The antibody Fv covered a largely helical surface of a sigma factor from Streptosporangiaceae, where charged and polar side chains lay among hydrophobic ones. The target sequence may represent just one domain of the protein.

Target: MSGVEHDFGAFVAARATSLLRVAYLACGDETEAEDLLQTALERTYRKWDRVDHDNPEPYVRRVIVNAAISRARRRAVLSIVPMHSPPERPARGGGPG

Starting design: VH: QVQLVQSGAEVKKPGSSVKVSCKASGGDISYQVISWVRQAPGQGLEWMGWILPSYGDTNYAQKFQGRVIITADESSNTAYMELNSLKSEDTAVYYCAKEGGYVFVSGRLYSNLGFDIWGQGTMVTVSS VL: DIVLTQTPLSLPVSLGDQASISCRSSQSLVGSNGNSKLHWYLQKPGQSPKLLIYKASNRFSGVPDRFSGSGSGTDFTLKISRVEAEDLGVYFCSQSLKFTPYTFGAGTKLELK

A model of the two together, with the target as the first chain:
């Protein structure tokens, strides 16, 4: 029964590139977006039995967006310390800002 | 496996617009990132922008902001690049290209981040 | 924007020579996982660019082992151990650390003496 690894691998091959852009739009940084995607895919793999295998993307998107929000909130908390402020995401033409 | 086939060469007058198509076969572009890259004669490569067709999200290079519109039609599996207010310096070969995919093996994500598939190019000549 | 500087811009060779092409980045290209996001393309006359090397040193499928990439961070090298006629054309480096915008080196033309 390698069906789980096969199904998940097929999902990643089909969708990971687009999900990286979702992560990028959520956090504004390409390196952070890669980290978010890796984390979300690891989490999705661990819970694969609970995910709708016909349409796993909404679950993965939710994990990515929630993780990005959590990181942004942690930056805001740290910016209460006098030395630092969270970087603002750059606005770019044609992309959501 | 995936192939990108572009529309034919065009001759345009300054001040006009051009719309180049990029039709994919052997794979669905809905969840792929498609970029447009141009090359003036004897010059290097210049990235213009990307689209994520499933969401319609785009990003453009600052140089082309306001003149370029990148779109996609998922039902025809085709991306488009429209460049407005053409000038003679817009004479170039225009390419569409697809970003390489990812694989997930033994709990790790491995990326192949480069433009692994390119269209054949579309020559756009802007002359009076 | 990340600037990639290629040298030389023109590289005359004889068949069988070793060739070496440099790409220098204005900033480090090391991503979150330690890989350098630097790629090499070959554009043969009249053709689209084709991927040769990805992430500094990995040969793309079907690329002969006479091609090798090296370097990390800001300084990268593409080597061809024995130049063949089908290797002639323009070589571009490209970075994908930032994908808005993607950027390319100016190109190195590999040509016969």
């Amino acid at each position: 029964m390698s069906g789980v690894e096969h199904d998940f691998g097929a999902f990643v091959a089909a969708r990971a590139t687009s999900l990286l852009r979702v992560a990028y739009l959520a956090c504004g940084d390409e390196t952070e977006a890669e980290d978010l995607l890796q984390t979300a895919l690891e989490r999705t793999y661990r819970k694969w039995d609970r995910v709708d295998h016909d349409n796993p993307e909404p679950y993965v998107r939710r994990v990515i967006v929630n993780a990005a929000i959590s990181r942004a909130r942690r930056r805001a908390v740290l910016s209460i310390v006098p030395m630092h402020s969270p970087p603002e995401r750059p606005a770019r033409g044609g992309g959501p800002g | 496996q995936v192939q990108l086939v572009q529309s034919g060469a065009e001759v345009k007058k300054p001040g006009s617009s051009v719309k180049v198509s990029c039709k994919a076969s052997g794979g669905d572009i809905s969840y792929q990132v498609i970029s447009w890259v141009r090359q003036a004669p004897g010059q290097g490569l210049e990235w213009m922008g990307w689209i994520l067709p499933s969401y319609g999200d785009t990003n453009y290079a600052q140089k082309f902001q306001g003149r370029v519109i990148i779109t996609a039609d998922e039902s025809s599996n085709t991306a488009y690049m429209e460049l407005n207010s053409l000038k003679s310096e817009d004479t170039a070969v225009y390419y569409c290209a697809k970003e390489g995919g990812y694989v997930f093996v033994s709990g790790r994500l491995y990326s192949n981040l480069g433009f692994d598939i390119w269209g054949q190019g579309t020559m756009v000549t802007v002359s009076s | 924007d990340i600037v990639l500087t290629q040298t030389p811009l023109s590289l005359p060779v004889s068949l069988g020579d070793q060739a070496s092409i440099s790409c220098r980045s204005s900033q480090s290209l090391v991503g979150s996982n330690g890989n350098s996001k630097l790629h090499w393309y070959l554009q043969k006359p009249g053709q689209s660019p084709k991927l040769l090397i990805y992430k500094a040193s990995n040969r793309f499928s079907g690329v002969p082992d006479r091609f090798s990439g090296s370097g990390s961070g800001t300084d990268f090298t593409l080597k061809i151990s024995r130049v063949e006629a089908e290797d002639l054309g323009v070589y571009f480096c490209s970075q994908s650390l930032k994908f808005t915008p993607y950027t390319f080196g100016a190109g190195t033309k590999l040509e016969l003496k």

Residues are numbered sequentially along each chain, not by an antibody numbering scheme, and binder residues are labelled heavy or light. Structures and effects on binding were computed rather than measured, with each outcome reflecting a structure prediction model's assessment of the interface. Each candidate was made from, and compared with, the best design so far, called the baseline.

## Candidate 1: heavy Y31F

Heavy Y31F, in CDR-H1, left predicted affinity about the same. The tyrosine had rested against target R15, S18 and E57. Phenylalanine, which lacks the hydroxyl, kept R15 and S18 but lost E57, suggesting that this contact contributed little. The starting design remained the baseline.

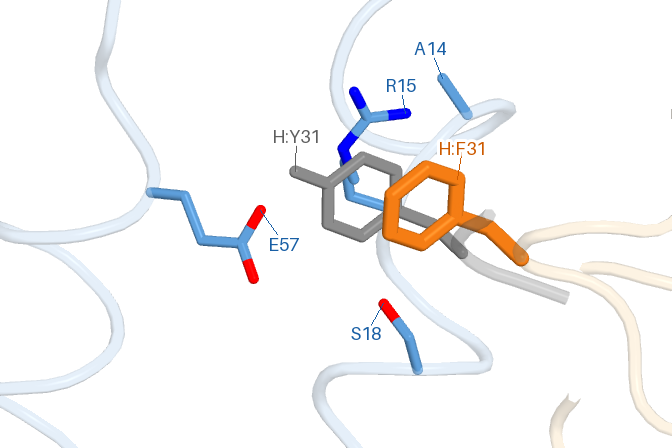
Heavy Y31F is shown with the old side chain in gray, the new one in orange, and target A14, R15, S18 and E57 in blue. In every panel, a dashed line is a polar contact in that particular model; only those that persist from model to model count as bonds in the text.

## Candidate 2: light F99W and T100N

With light F99W and T100N together in CDR-L3, predicted affinity was higher. Tryptophan preserved the phenylalanine's contacts with target R21, Y24 and E30, including the backbone hydrogen bond to E30, and also reached target L20. At light position 100, threonine had grazed target Y24 and E30, whereas asparagine grazed only E30. Nearby, light K98 lost its packing against target E30 but kept its salt bridges.

The larger ring may have covered more hydrophobic surface, although neither substitution was tested alone and so neither can take the credit. Both were carried forward.

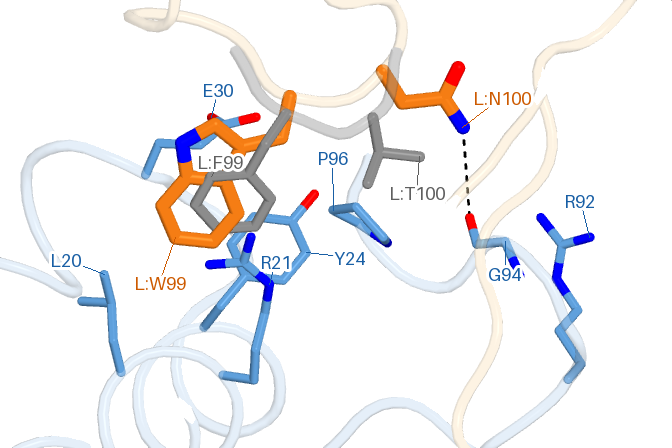
Light F99W and T100N are shown with target residues including L20, R21, Y24 and E30.

## Candidate 3: heavy V33F

Heavy V33F made the design far less likely to bind, by the model. This CDR-H1 valine had fitted against target T17 and R21, and phenylalanine retained only T17. The ring was probably too bulky for a spot beside target R21, around which several binder side chains gathered. Valine was kept.

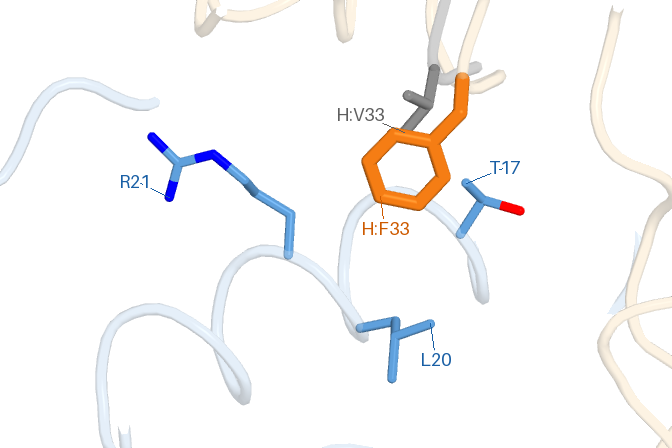
Heavy V33F is shown with target T17, L20 and R21.

## Candidate 4: light K37Y

Predicted affinity was far lower with light K37Y, in CDR-L1. The lysine had formed a salt bridge with target E34, which a neutral tyrosine cannot replace. Loss of that charge pair is a plausible cause, but the model could not place the variant reliably, leaving its contacts unknown. The baseline stood.

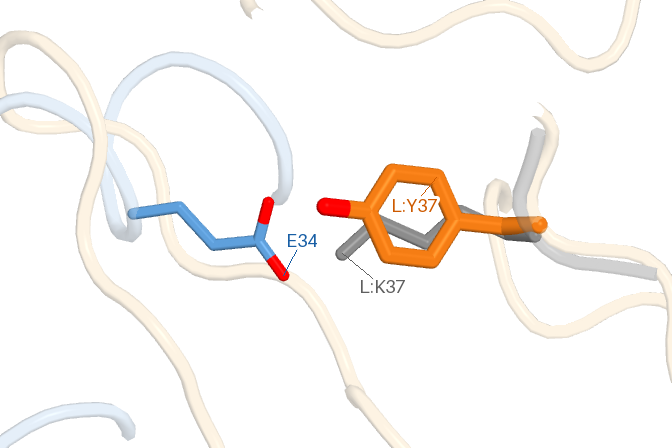
Light K37Y is laid onto the earlier design's pose, beside target E34.

## Candidate 5: heavy G107I

The CDR-H3 substitution heavy G107I made no appreciable difference to predicted affinity. The backbone hydrogen bond to target Q38 survived, and the new side chain leaned against target Y45. There was evidently room for isoleucine, but the added contact brought no clear benefit, and glycine stayed.

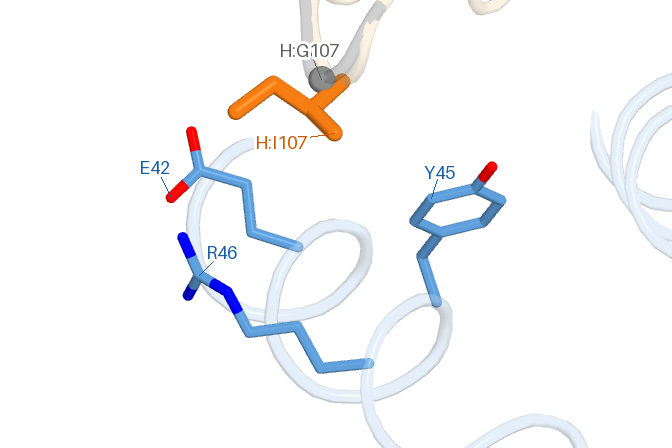
Heavy G107I is shown with target E42, Y45 and R46.

## Candidate 6: heavy F104W

By the model, heavy F104W was more likely to bind than the baseline. Both rings at this CDR-H3 position lay against target F8, V12, L41, E42 and Y45, a mostly hydrophobic patch. Since the partners were unchanged, the gain may have come from the broader indole filling the same surface more completely. The substitution joined the baseline.

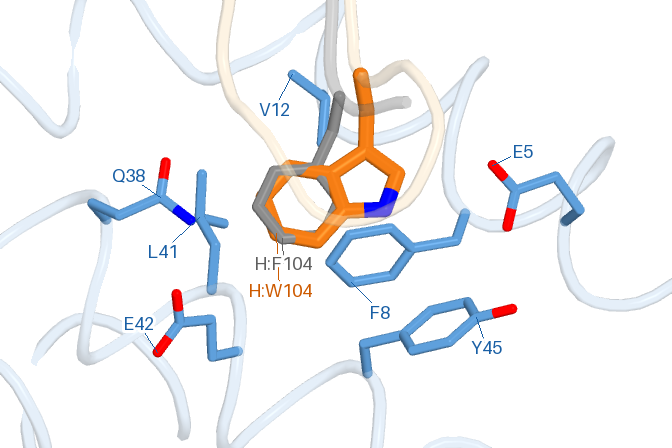
Heavy F104W is shown with target residues including F8, V12, L41, E42 and Y45.

## Candidate 7: heavy E99L

Heavy E99L, also in CDR-H3, lowered predicted affinity sharply. Glutamate had made a salt bridge with target R21, while leucine only brushed R21 and T17. Farther away, light S32 lost its hydrogen bond to target E34, and light K98 its salt bridge to target D29. Removing the arginine's countercharge appeared to unsettle the interface across both chains, and glutamate was retained.

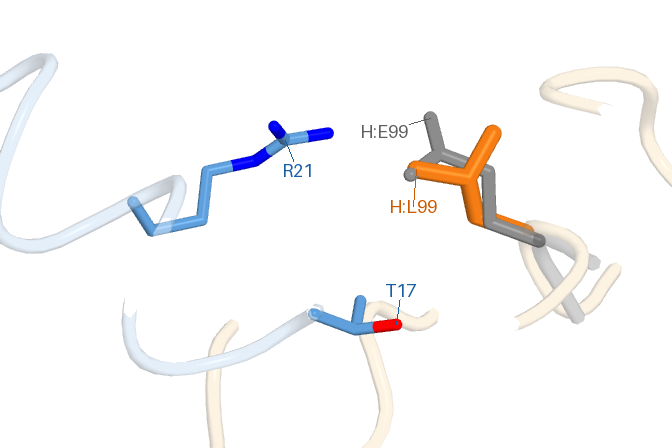
Heavy E99L is shown with target T17 and R21.

## Candidate 8: heavy G100Y

The design carrying heavy G100Y had lower predicted affinity. This CDR-H3 glycine had been in marginal contact with target T17, and tyrosine found no consistent partner. So small a change in contacts does not explain the result, though the loop may have needed glycine's compactness or backbone freedom. The substitution was dropped.

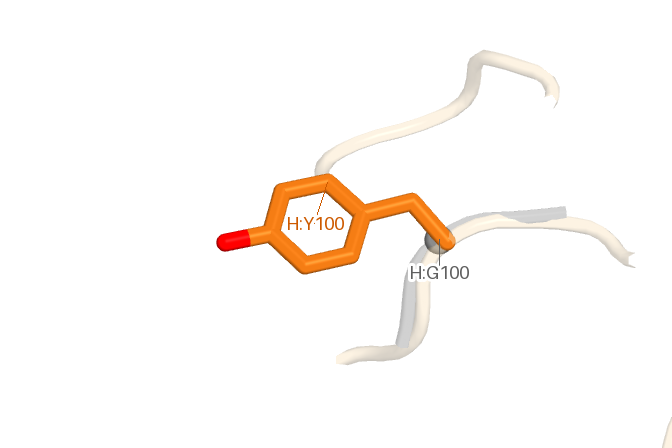
Heavy G100Y is shown with no target residue close enough to be drawn.

## Candidate 9: heavy R108K

Predicted affinity held roughly steady with heavy R108K. Arginine and lysine each only skimmed target Q38 from this CDR-H3 position, consistent with a peripheral site where either positive side chain would serve. The baseline kept arginine.

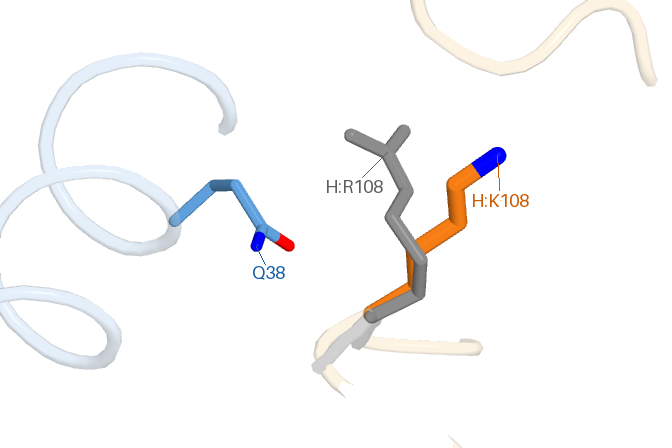
Heavy R108K is shown with target Q38.

## Candidate 10: heavy S106G

Heavy S106G, in CDR-H3, was about as likely to bind as the baseline, by the model. The serine's faint contact with target E5 disappeared. Elsewhere, heavy W104 gained contact with target Q38, while heavy Y55 lost its hydrogen bond to target R61. These shifts may have been minor or may have offset each other. Serine remained.

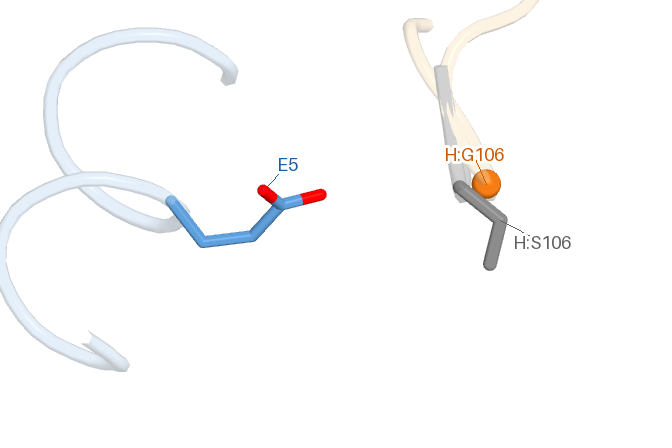
Heavy S106G is shown with target E5.

## Candidate 11: heavy G100D

The model judged heavy G100D less likely to bind. Aspartate, like glycine, scarcely met target T17, and heavy Y31 gained contact with target E57, so the contacts offered no clear cause. That side chains as different as tyrosine and aspartate were both unfavorable suggested that the loop's shape depended on glycine, which was kept.

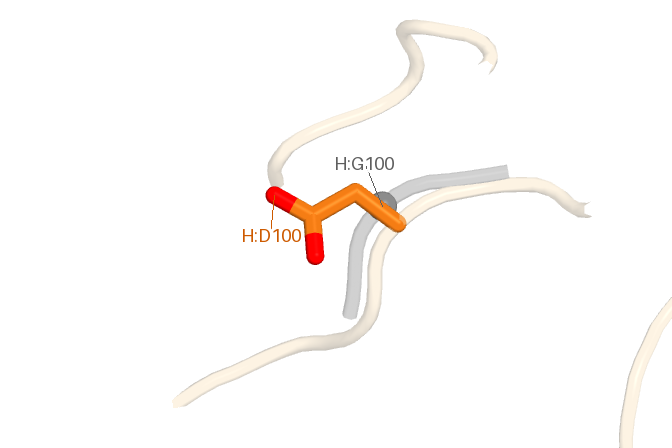
Heavy G100D is shown without target residues, none being near enough to draw.

## Candidate 12: heavy S106I

With heavy S106I, predicted affinity was essentially unchanged. Isoleucine gave up the slight contact with target E5 and made no lasting one in its place. Serine, glycine and isoleucine thus performed alike, implying that this side chain mattered little to the interface. The substitution was not adopted.

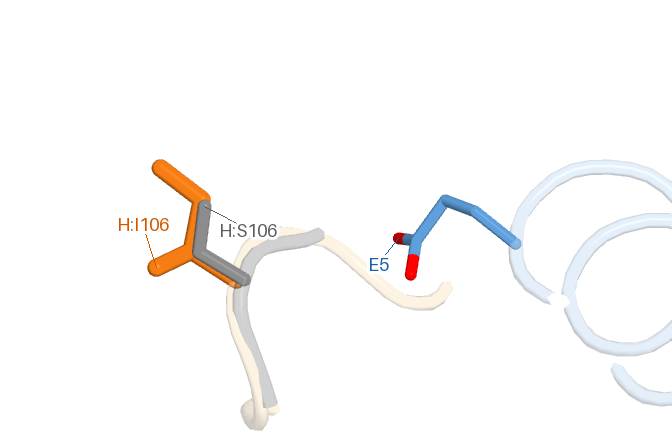
Heavy S106I is shown with target E5.

## Candidate 13: heavy G107Q

Heavy G107Q had little effect on predicted affinity. As isoleucine had done, glutamine maintained the backbone hydrogen bond to target Q38 and added contact with target Y45. A main-chain bond needs no particular side chain, which may explain the tolerance of both polar and hydrophobic replacements. The baseline was unchanged.

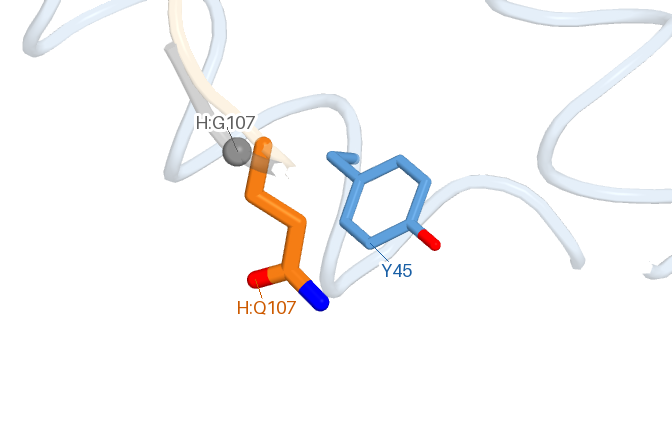
Heavy G107Q is shown with target Y45.

## Candidate 14: heavy D57T

Predicted affinity rose with heavy D57T, in CDR-H2. Both residues sat against target L25, so the difference may have lain in the character of the contact. Threonine is uncharged and offers a methyl group to the leucine, whereas aspartate's carboxylate is costly to shield from water. Threonine was carried forward.

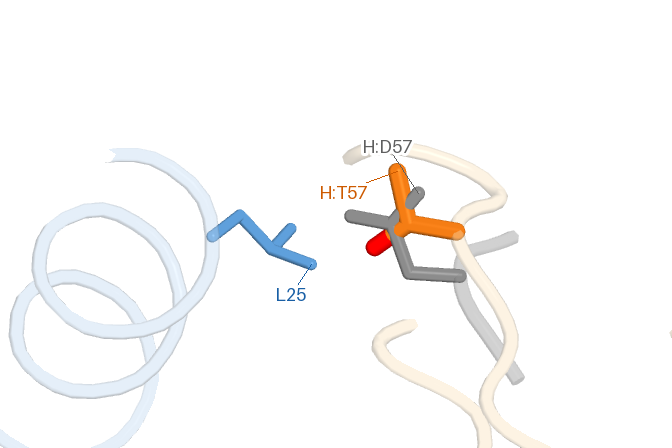
Heavy D57T is shown with target L25.

## Candidate 15: light L97N and W99V

Combining light L97N and W99V in CDR-L3 gave much lower predicted affinity. In the baseline, light L97 had only glancing contact with target E30 and T31, while light W99 lay against target L20, R21, Y24 and E30 and hydrogen-bonded through its backbone to E30. No dependable pose emerged for the variant. Losing the large ring was a likely cause, but the effects of the paired substitutions could not be separated. Neither was kept.

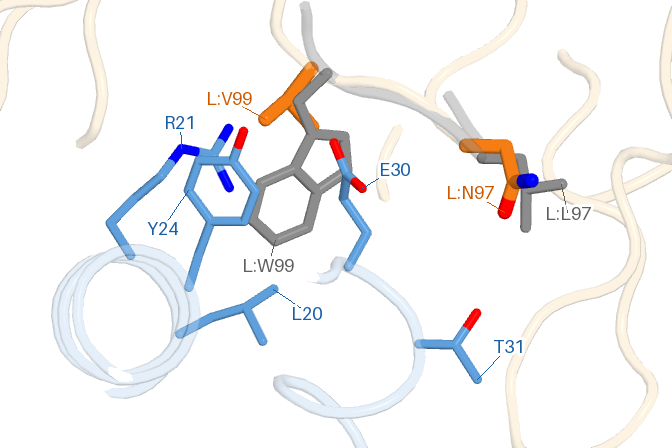
Light L97N and W99V are shown with target L20, R21, Y24, E30 and T31.

## The resulting design

The best design was candidate 14, which carried heavy D57T and F104W with light F99W and T100N. Its predicted affinity was far higher than that of the starting design, and its interface was modelled with moderate confidence.

Final design: VH: QVQLVQSGAEVKKPGSSVKVSCKASGGDISYQVISWVRQAPGQGLEWMGWILPSYGTTNYAQKFQGRVIITADESSNTAYMELNSLKSEDTAVYYCAKEGGYVWVSGRLYSNLGFDIWGQGTMVTVSS VL: DIVLTQTPLSLPVSLGDQASISCRSSQSLVGSNGNSKLHWYLQKPGQSPKLLIYKASNRFSGVPDRFSGSGSGTDFTLKISRVEAEDLGVYFCSQSLKWNPYTFGAGTKLELK

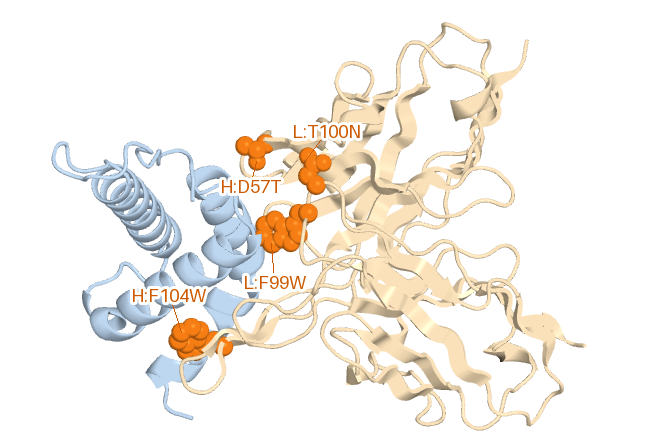
The whole final complex is shown with the target in pale blue, the binder in pale orange, and side chains that differ from the start as orange spheres.

Against this target, the predictions favored large aromatic side chains at two sites. Tryptophan at heavy 104 suited the patch around target F8, V12, L41 and Y45. Tryptophan at light 99 appeared to suit target L20, R21 and Y24, although that evidence came only from paired substitutions. The predictions also favored keeping complementary charges, with heavy E99 opposite target R21 and light K37 opposite target E34, and placing neutral threonine at heavy 57 beside target L25.

Heavy positions 31, 106, 107 and 108 tolerated the substitutions tried without predicted gain. The changes to avoid, by the model, were replacing heavy E99 or light K37 with an uncharged residue, putting a bulky ring at heavy 33, giving up glycine at heavy 100 and, probably, shrinking the aromatic side chain at light 99.